Interviewer: What chemical problem does this site on a bacterial acyl-CoA thioesterase pose?

Designer: It is mostly strand surface, where valines and phenylalanines lie among charged side chains, next to a polar loop. A binder has to cover nonpolar groups while accommodating neighbours that are comfortable in water.

Interviewer: The target sequence is: MRAAAATSRGTMDTSLHDLDLTSRESFSHWTPVTIRFSDQDPLGHVNNVAVAAYVESGRTMLIQQYLDPERYPHINFALVRLEIDYLSEFRYPGTVEVGGRILRLGTKSFTSGYGLFVGETCVATARSVNVFFDTERRQGIEPPGDIRARFEAALAAP

The starting minibinder, 87 residues long, is: SLTVKEMLEALFDALEDAVDDGQMTADQGAESIFESMDSILAADPSAKGQVKEVLKEVKPVYKARKSEFSDAGKAASEAFFKKILGQ

Predicted complex (target, then binder):
């Protein structure tokens, strides 16, 4: 019989990898971002660079919950890959609701997923890959046990 | 503040950690570092020497891990080495 911790990690990774990021029901963490007129391209639709900035706003708000700069001032995370699927054009004015969720936890890294909604329409989805990082040593690290436990709890949540 | 070389070396090491954890494929890891290098060169062409130095460190790692790449990933990686290093 395999160890429960190893089995539990593999099971959580598999079950959240295929999460439907276009469904509002996939998310419990939400970040509202105001659409700015200047976010539009000359054709009058929000440009792809602005969409990436909305994702970053949601990512920052989601992930800050899992760090402890008072206890670990040199531990942060590095974004190493961002994938965005642009699903629907949209325009100023309005609000983008950015849903965010931890999808997978590795030894030194994690993946988070995002759905961007204008009203009932999913206008984009994103996945980010992040590495736990020691800013003094300039290298990837295994997170401290209490930080890791916060991510494990996030993966276990319904 | 970090130099271009220091930033790219840190990014490369972090990408290896993510690939080793199974968060991304070797193909995706290579794509990510190459896209960062292209973005840097588009914004600051004077960084080409530093980008080349890092790419010379990347190439032996690619060769050592070549079996982890798809055929398309190998072709893309080797085209990038040729484009920047002339090899």
């Amino acid at each position: 019989m395999r160890a429960a911790a190893a089995t539990s990690r593999g099971t959580m990774d598999t079950s959240l990898h295929d999460l439907d990021l276009t469904s509002r029901e996939s998310f419990s963490h939400w970040t509202p971002v105001t659409i700015r007129f200047s976010d539009q391209d000359p054709l009058g639709h929000v440009n792809n660079v602005a969409v990436a900035a909305y994702v970053e706003s949601g990512r920052t708000m989601l992930i800050q919950q899992y760090l402890d700069p008072e206890r670990y001032p040199h531990i942060n995370f590095a974004l190493v890959r961002l994938e965005i699927d642009y699903l629907s054009e949209f325009r100023y004015p309005g609000t983008v609701e950015v849903g965010g969720r931890i999808l997978r936890l590795g030894t030194k890294s994690f993946t988070s997923g995002y759905g961007l909604f204008v009203g009932e329409t999913c206008v984009a989805t994103a996945r980010s890959v992040n590495v736990f990082f020691d800013t003094e040593r300039r290298q990837g690290i295994e997170p401290p046990g209490d930080i890791r436990a916060r991510f494990e709890a996030a993966l276990a949540a319904p | 503040s970090l130099t271009v070389k220091e930033m790219l070396e840190a990014l490369f090491d972090a990408l290896e950690d993510a690939v080793d954890d199974g968060q991304m494929t070797a193909d995706q890891g290579a794509e990510s570092i190459f896209e960062s290098m292209d973005s840097i060169l588009a914004a600051d062409p004077s960084a080409k020497g530093q980008v080349k130095e890092v790419l010379k460190e990347v190439k032996p790692v690619y060769k050592a891990r070549k079996s982890e790449f798809s055929d398309a990933g190998k072709a893309a990686s080797e085209a990038f080495f040729k484009k920047i290093l002339g090899q």

What kind of evidence are we discussing?

Designer: The structures and the effect of every substitution are computed, not measured. Each round is compared with the reference, meaning the best design so far.

Interviewer: The first round makes A14→S/E31→D in the binder. What happens?

Designer: Predicted binding is about the same, so the starting design remains the reference. In helix 1, serine rests against target V131 as alanine does. In helix 2, the shorter aspartate loses the salt bridge to target R81, and the backbone hydrogen bond from binder D21 to target R104 also goes. Neither link appears essential.

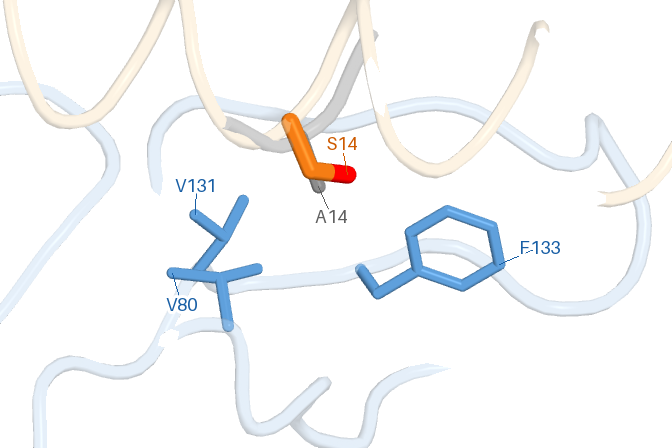
A14→S is shown near target V80, V131 and F133, with the old side chain gray, the new one orange and target residues blue. These views use one predicted model apiece and draw its polar contacts as dashes; the text counts only contacts that most of the models share.

Interviewer: What about M24→I, in the loop between those helices?

Designer: It makes no appreciable difference to the prediction and is not kept. Methionine lies against target R81 and V129, whereas isoleucine touches only V129, and binder D21 again loses its backbone bond to target R104. A shorter, branched hydrophobic residue seems adequate here.

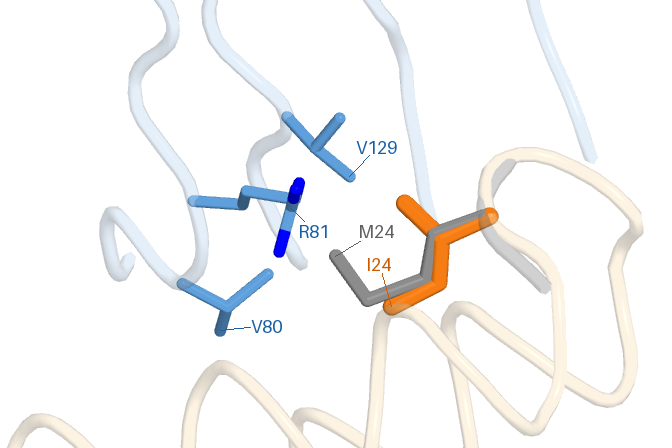
M24→I is shown with target V80, R81 and V129.

Interviewer: And A14→L?

Designer: That gives a better predicted binder, which becomes the reference. Alanine meets only target V131, while leucine also reaches F133. Covering more of this nonpolar patch probably explains the gain, which comes despite the loss of the salt bridge between binder E6 and target R138.

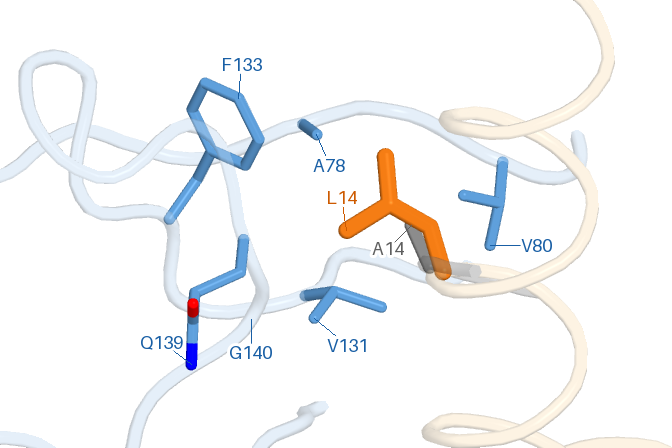
A14→L is shown among target A78, V80, V131 and F133.

Interviewer: How does D21→E in helix 1 fare?

Designer: It is a poorer predicted binder, so aspartate stays. Aspartate nestles against target G106, T107 and S109, hydrogen bonding to the backbone of T107, K108 and S109 and to the S109 side chain. Glutamate keeps those bonds, and contacts even appear elsewhere with target V80, R81 and E83, though binder D17 stops resting against target K108. The contacts do not clearly explain the decline; perhaps the longer side chain fits the loop less comfortably.

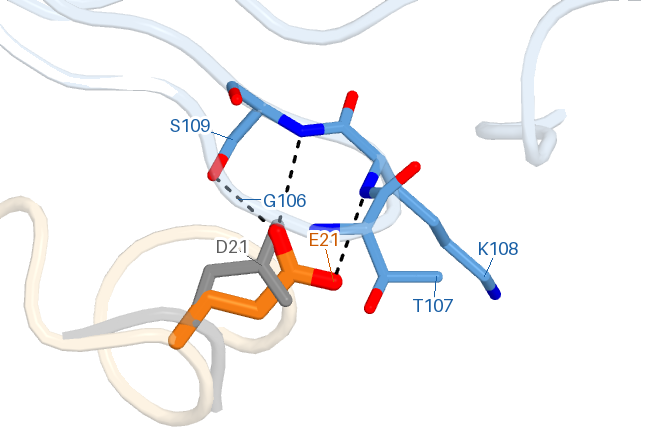
D21→E is shown beside target G106, T107, K108 and S109.

Interviewer: What comes of D21→P/Q28→R?

Designer: The result is a far poorer predicted binder, and it is dropped. It cannot be placed reliably on the target, so its contacts are unknown. In the reference, D21 bonds to the target loop and Q28, in helix 2, leans on target R81. Proline lacks the carboxylate and can disturb a helix, while arginine would bring positive charge toward R81. This round cannot separate those possibilities.

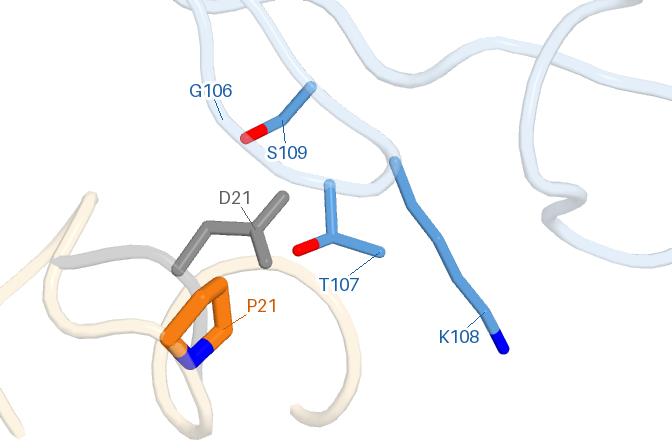
D21→P is laid onto the earlier design's pose beside target G106, T107, K108 and S109.

Interviewer: What does A76→K do in helix 4?

Designer: The prediction hardly moves, and the reference stands. Neither residue makes a lasting contact with the target, which is probably why the added charge matters so little.

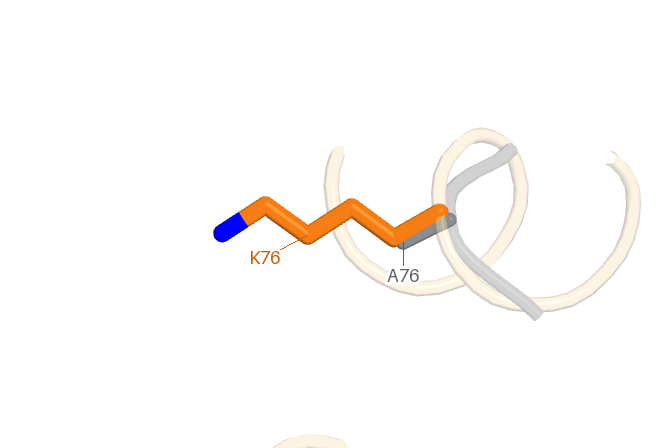
A76→K is shown with no target residue close enough to draw.

Interviewer: And Q23→A, in the binder's loop?

Designer: It is neither a better nor a poorer predicted binder, so glutamine stays. Glutamine fits against target R104, S109, F110 and V129 and hydrogen bonds to S109 and T111. Alanine only grazes that area, and binder G22 loses its backbone bond to target R104. The contacts do not account for this tolerance. One possibility is that glutamine's bonds merely repay the cost of taking its amide out of water.

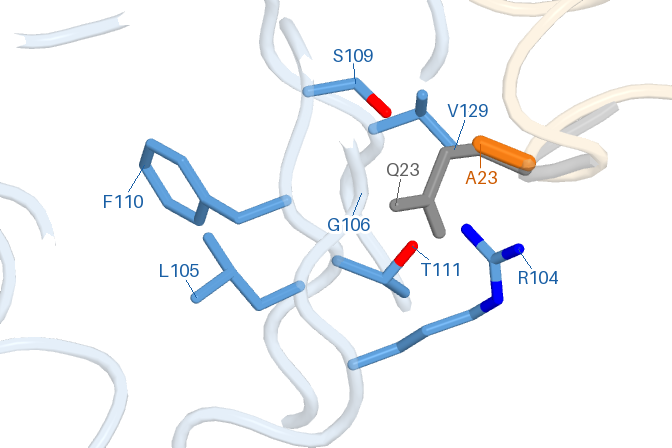
Q23→A is shown with target R104, S109, F110, T111 and V129.

Interviewer: What happens next door with M24→R?

Designer: This is a much poorer predicted binder, and methionine is retained. No dependable bound arrangement emerges. Since methionine sits against target V129 and R81, I infer that arginine would put a charge against nonpolar surface and close to another positive charge. The tolerated isoleucine poses neither problem.

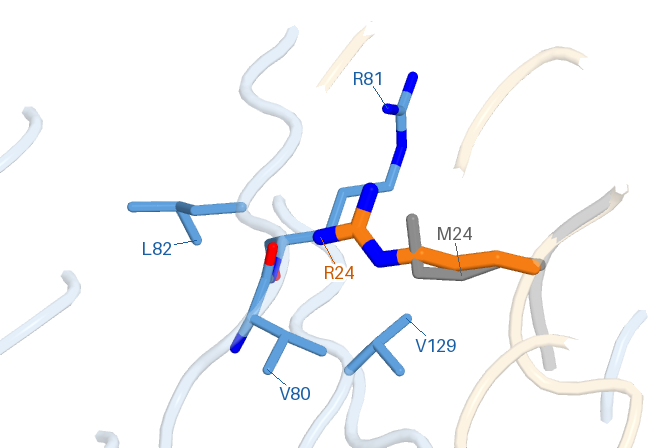
M24→R is laid onto the earlier design's pose near target V80, R81, L82 and V129.

Interviewer: How does L14→G/E31→Q turn out?

Designer: The pair makes a far poorer predicted binder and is discarded. Leucine's contacts with target V131 and F133 give way to glycine's faint brush with S109 and V131, while position 31 only skims target R81 either way. The binder shifts, bringing its E6 against target R138 and its A10 against F133 and Q139. Meanwhile, binder D17 loses its salt bridge to target K108, and D21 loses part of its hold on the target loop. Glycine is the likelier cause, as it removes nonpolar bulk and loosens helices, but it is not tested alone.

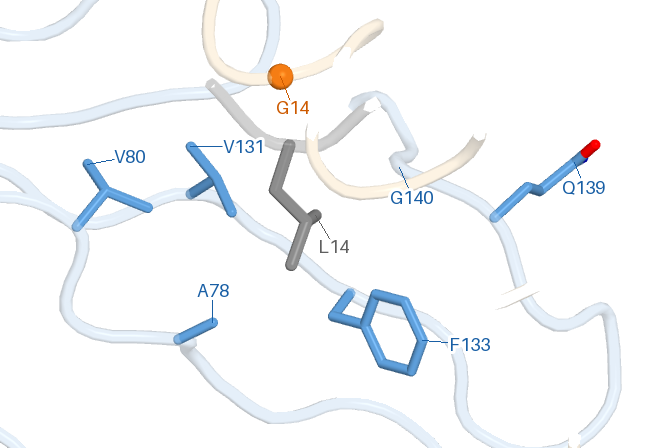
L14→G is shown with target V80, V131, F133 and Q139.

Interviewer: What about L2→R, in the binder's opening loop?

Designer: Predicted binding stays level, and leucine remains. Both side chains lie against target R138, although arginine brings a like charge close to it. Flexibility and water near the chain end may soften the repulsion.

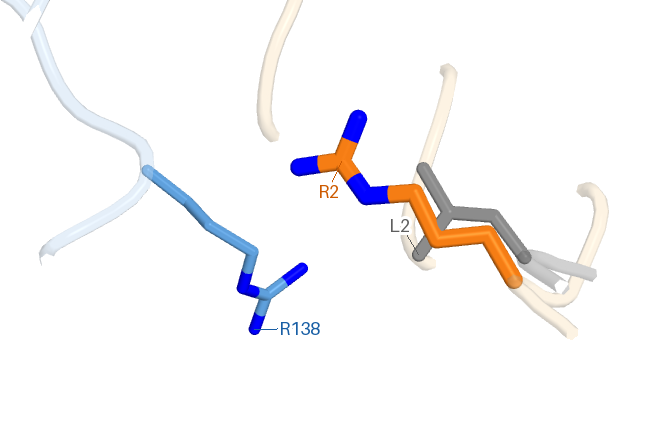
L2→R is shown beside target R138.

Interviewer: And E31→I?

Designer: It is a comparable predicted binder, leaving the reference unchanged. Glutamate has only a marginal contact with target R81 in this reference, and isoleucine has no persistent contact at all. Together with the first round, that suggests position 31 contributes little.

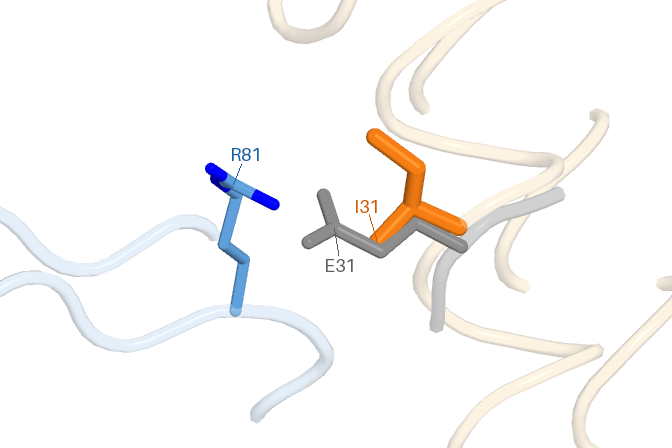
E31→I is shown with target R81.

Interviewer: What does Q28→R do by itself?

Designer: It yields a poorer predicted binder and is set aside. Like glutamine, arginine lies along target R81, and it adds a salt bridge to target E83. Repulsion from R81 plausibly outweighs that bridge. The decline is smaller than with D21→P/Q28→R, which suggests that proline adds harm of its own in that pair.

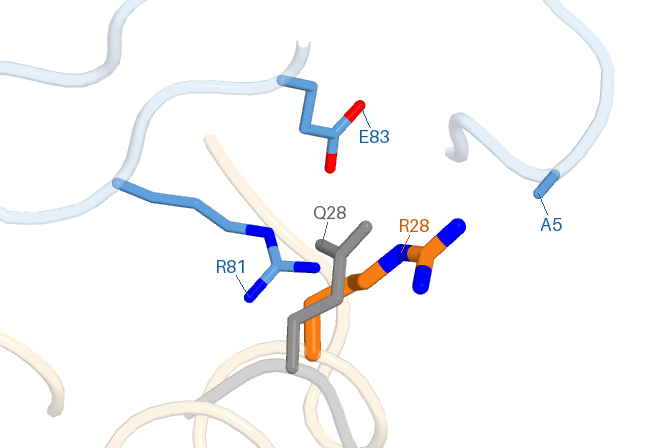
Q28→R is shown with target A5, R81 and E83.

Interviewer: How about L15→I/D21→K, both in helix 1?

Designer: A far poorer predicted binder results, so neither is kept. Its position on the target is too uncertain to read contacts from. In the reference, L15 touches target V80, and isoleucine might alter that fit. Lysine reverses the charge at position 21 and cannot accept hydrogen bonds from the target loop's backbone amides. I suspect the lysine more, though the effects are not separated.

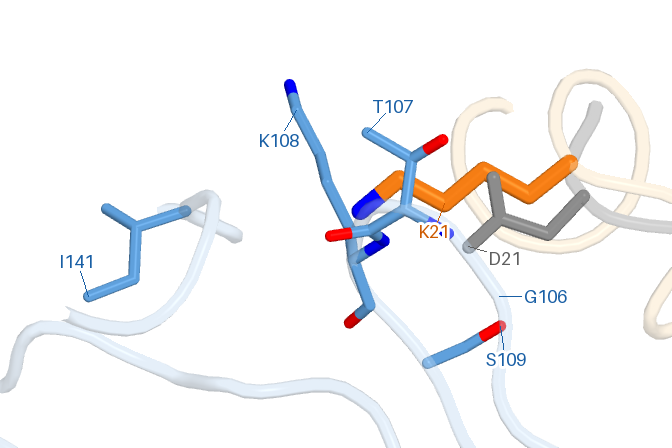
D21→K is laid onto the earlier design's pose near target G106, T107, K108, S109 and I141.

Interviewer: What follows from S32→Y in helix 2?

Designer: Tyrosine makes the design a poorer predicted binder, so serine stays. Serine lightly brushes target V80 and R81, whereas tyrosine settles against V80. That closer contact does not explain the loss, though the large ring may be awkward to accommodate.

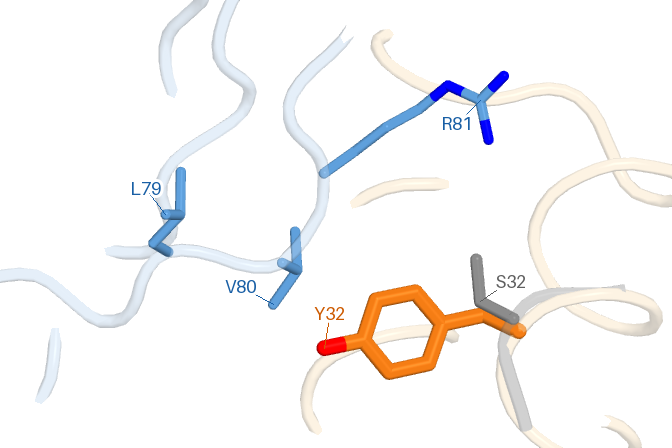
S32→Y is shown with target L79, V80 and R81.

Interviewer: And A10→I/M24→I?

Designer: Together they give a better predicted binder, and both enter the reference. In helix 1, A10 has no stable target contact, but I10 reaches target F133 and R138. I24 keeps methionine's contacts with target R81 and V129, and binder Q28 gains a hydrogen bond to target E83. The new coverage from I10 is a plausible explanation, since M24→I alone is neutral in the starting design. Still, A10→I is never tested alone, and the two may cooperate.

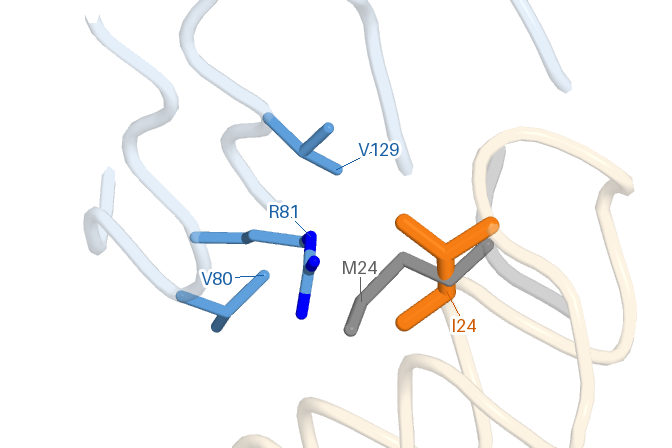
M24→I is shown alongside target V80, R81 and V129.

Interviewer: Which design is best overall?

Designer: The one carrying A10→I/A14→L/M24→I. It is a far better predicted binder than the start, with a confidently modelled interface.

Its sequence is: SLTVKEMLEILFDLLEDAVDDGQITADQGAESIFESMDSILAADPSAKGQVKEVLKEVKPVYKARKSEFSDAGKAASEAFFKKILGQ

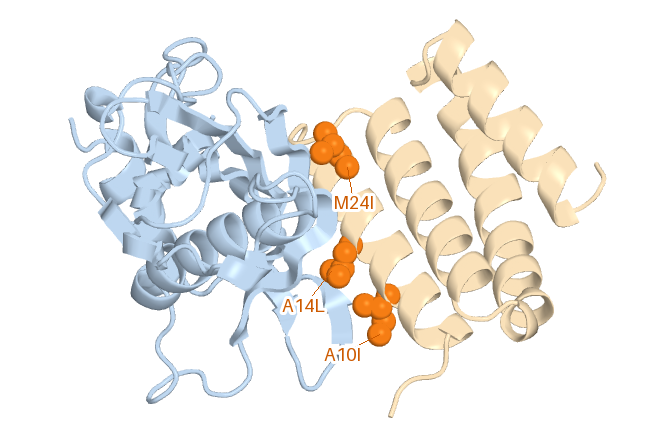
The whole final complex is shown with the target pale blue, the binder pale orange and the side chains that differ from the start as orange spheres.

Interviewer: So what does this target want from a binder?

Designer: The predictions favor substantial nonpolar side chains along helix 1, with binder I10, L14 and L15 together covering target V80, V131 and F133. They favor aspartate at binder position 21, where a short carboxylate bonds to the backbone of target T107, K108 and S109 and even glutamate does less well. Position 24 suits an uncharged, hydrophobic residue such as methionine or isoleucine against target V129. Binder D17 forms a salt bridge with target K108, though its importance is untested, and neutral Q28 and small S32 provide polar contacts around target R81.

They disfavor arginine at binder positions 24 and 28, both near target R81, and tyrosine at 32. Glycine at 14 and proline or lysine at 21 also look worth avoiding, although that evidence comes from paired substitutions. Binder positions 2, 23, 31 and 76 tolerate the single substitutions tried, so even a residue as well connected as Q23 need not be what carries predicted binding.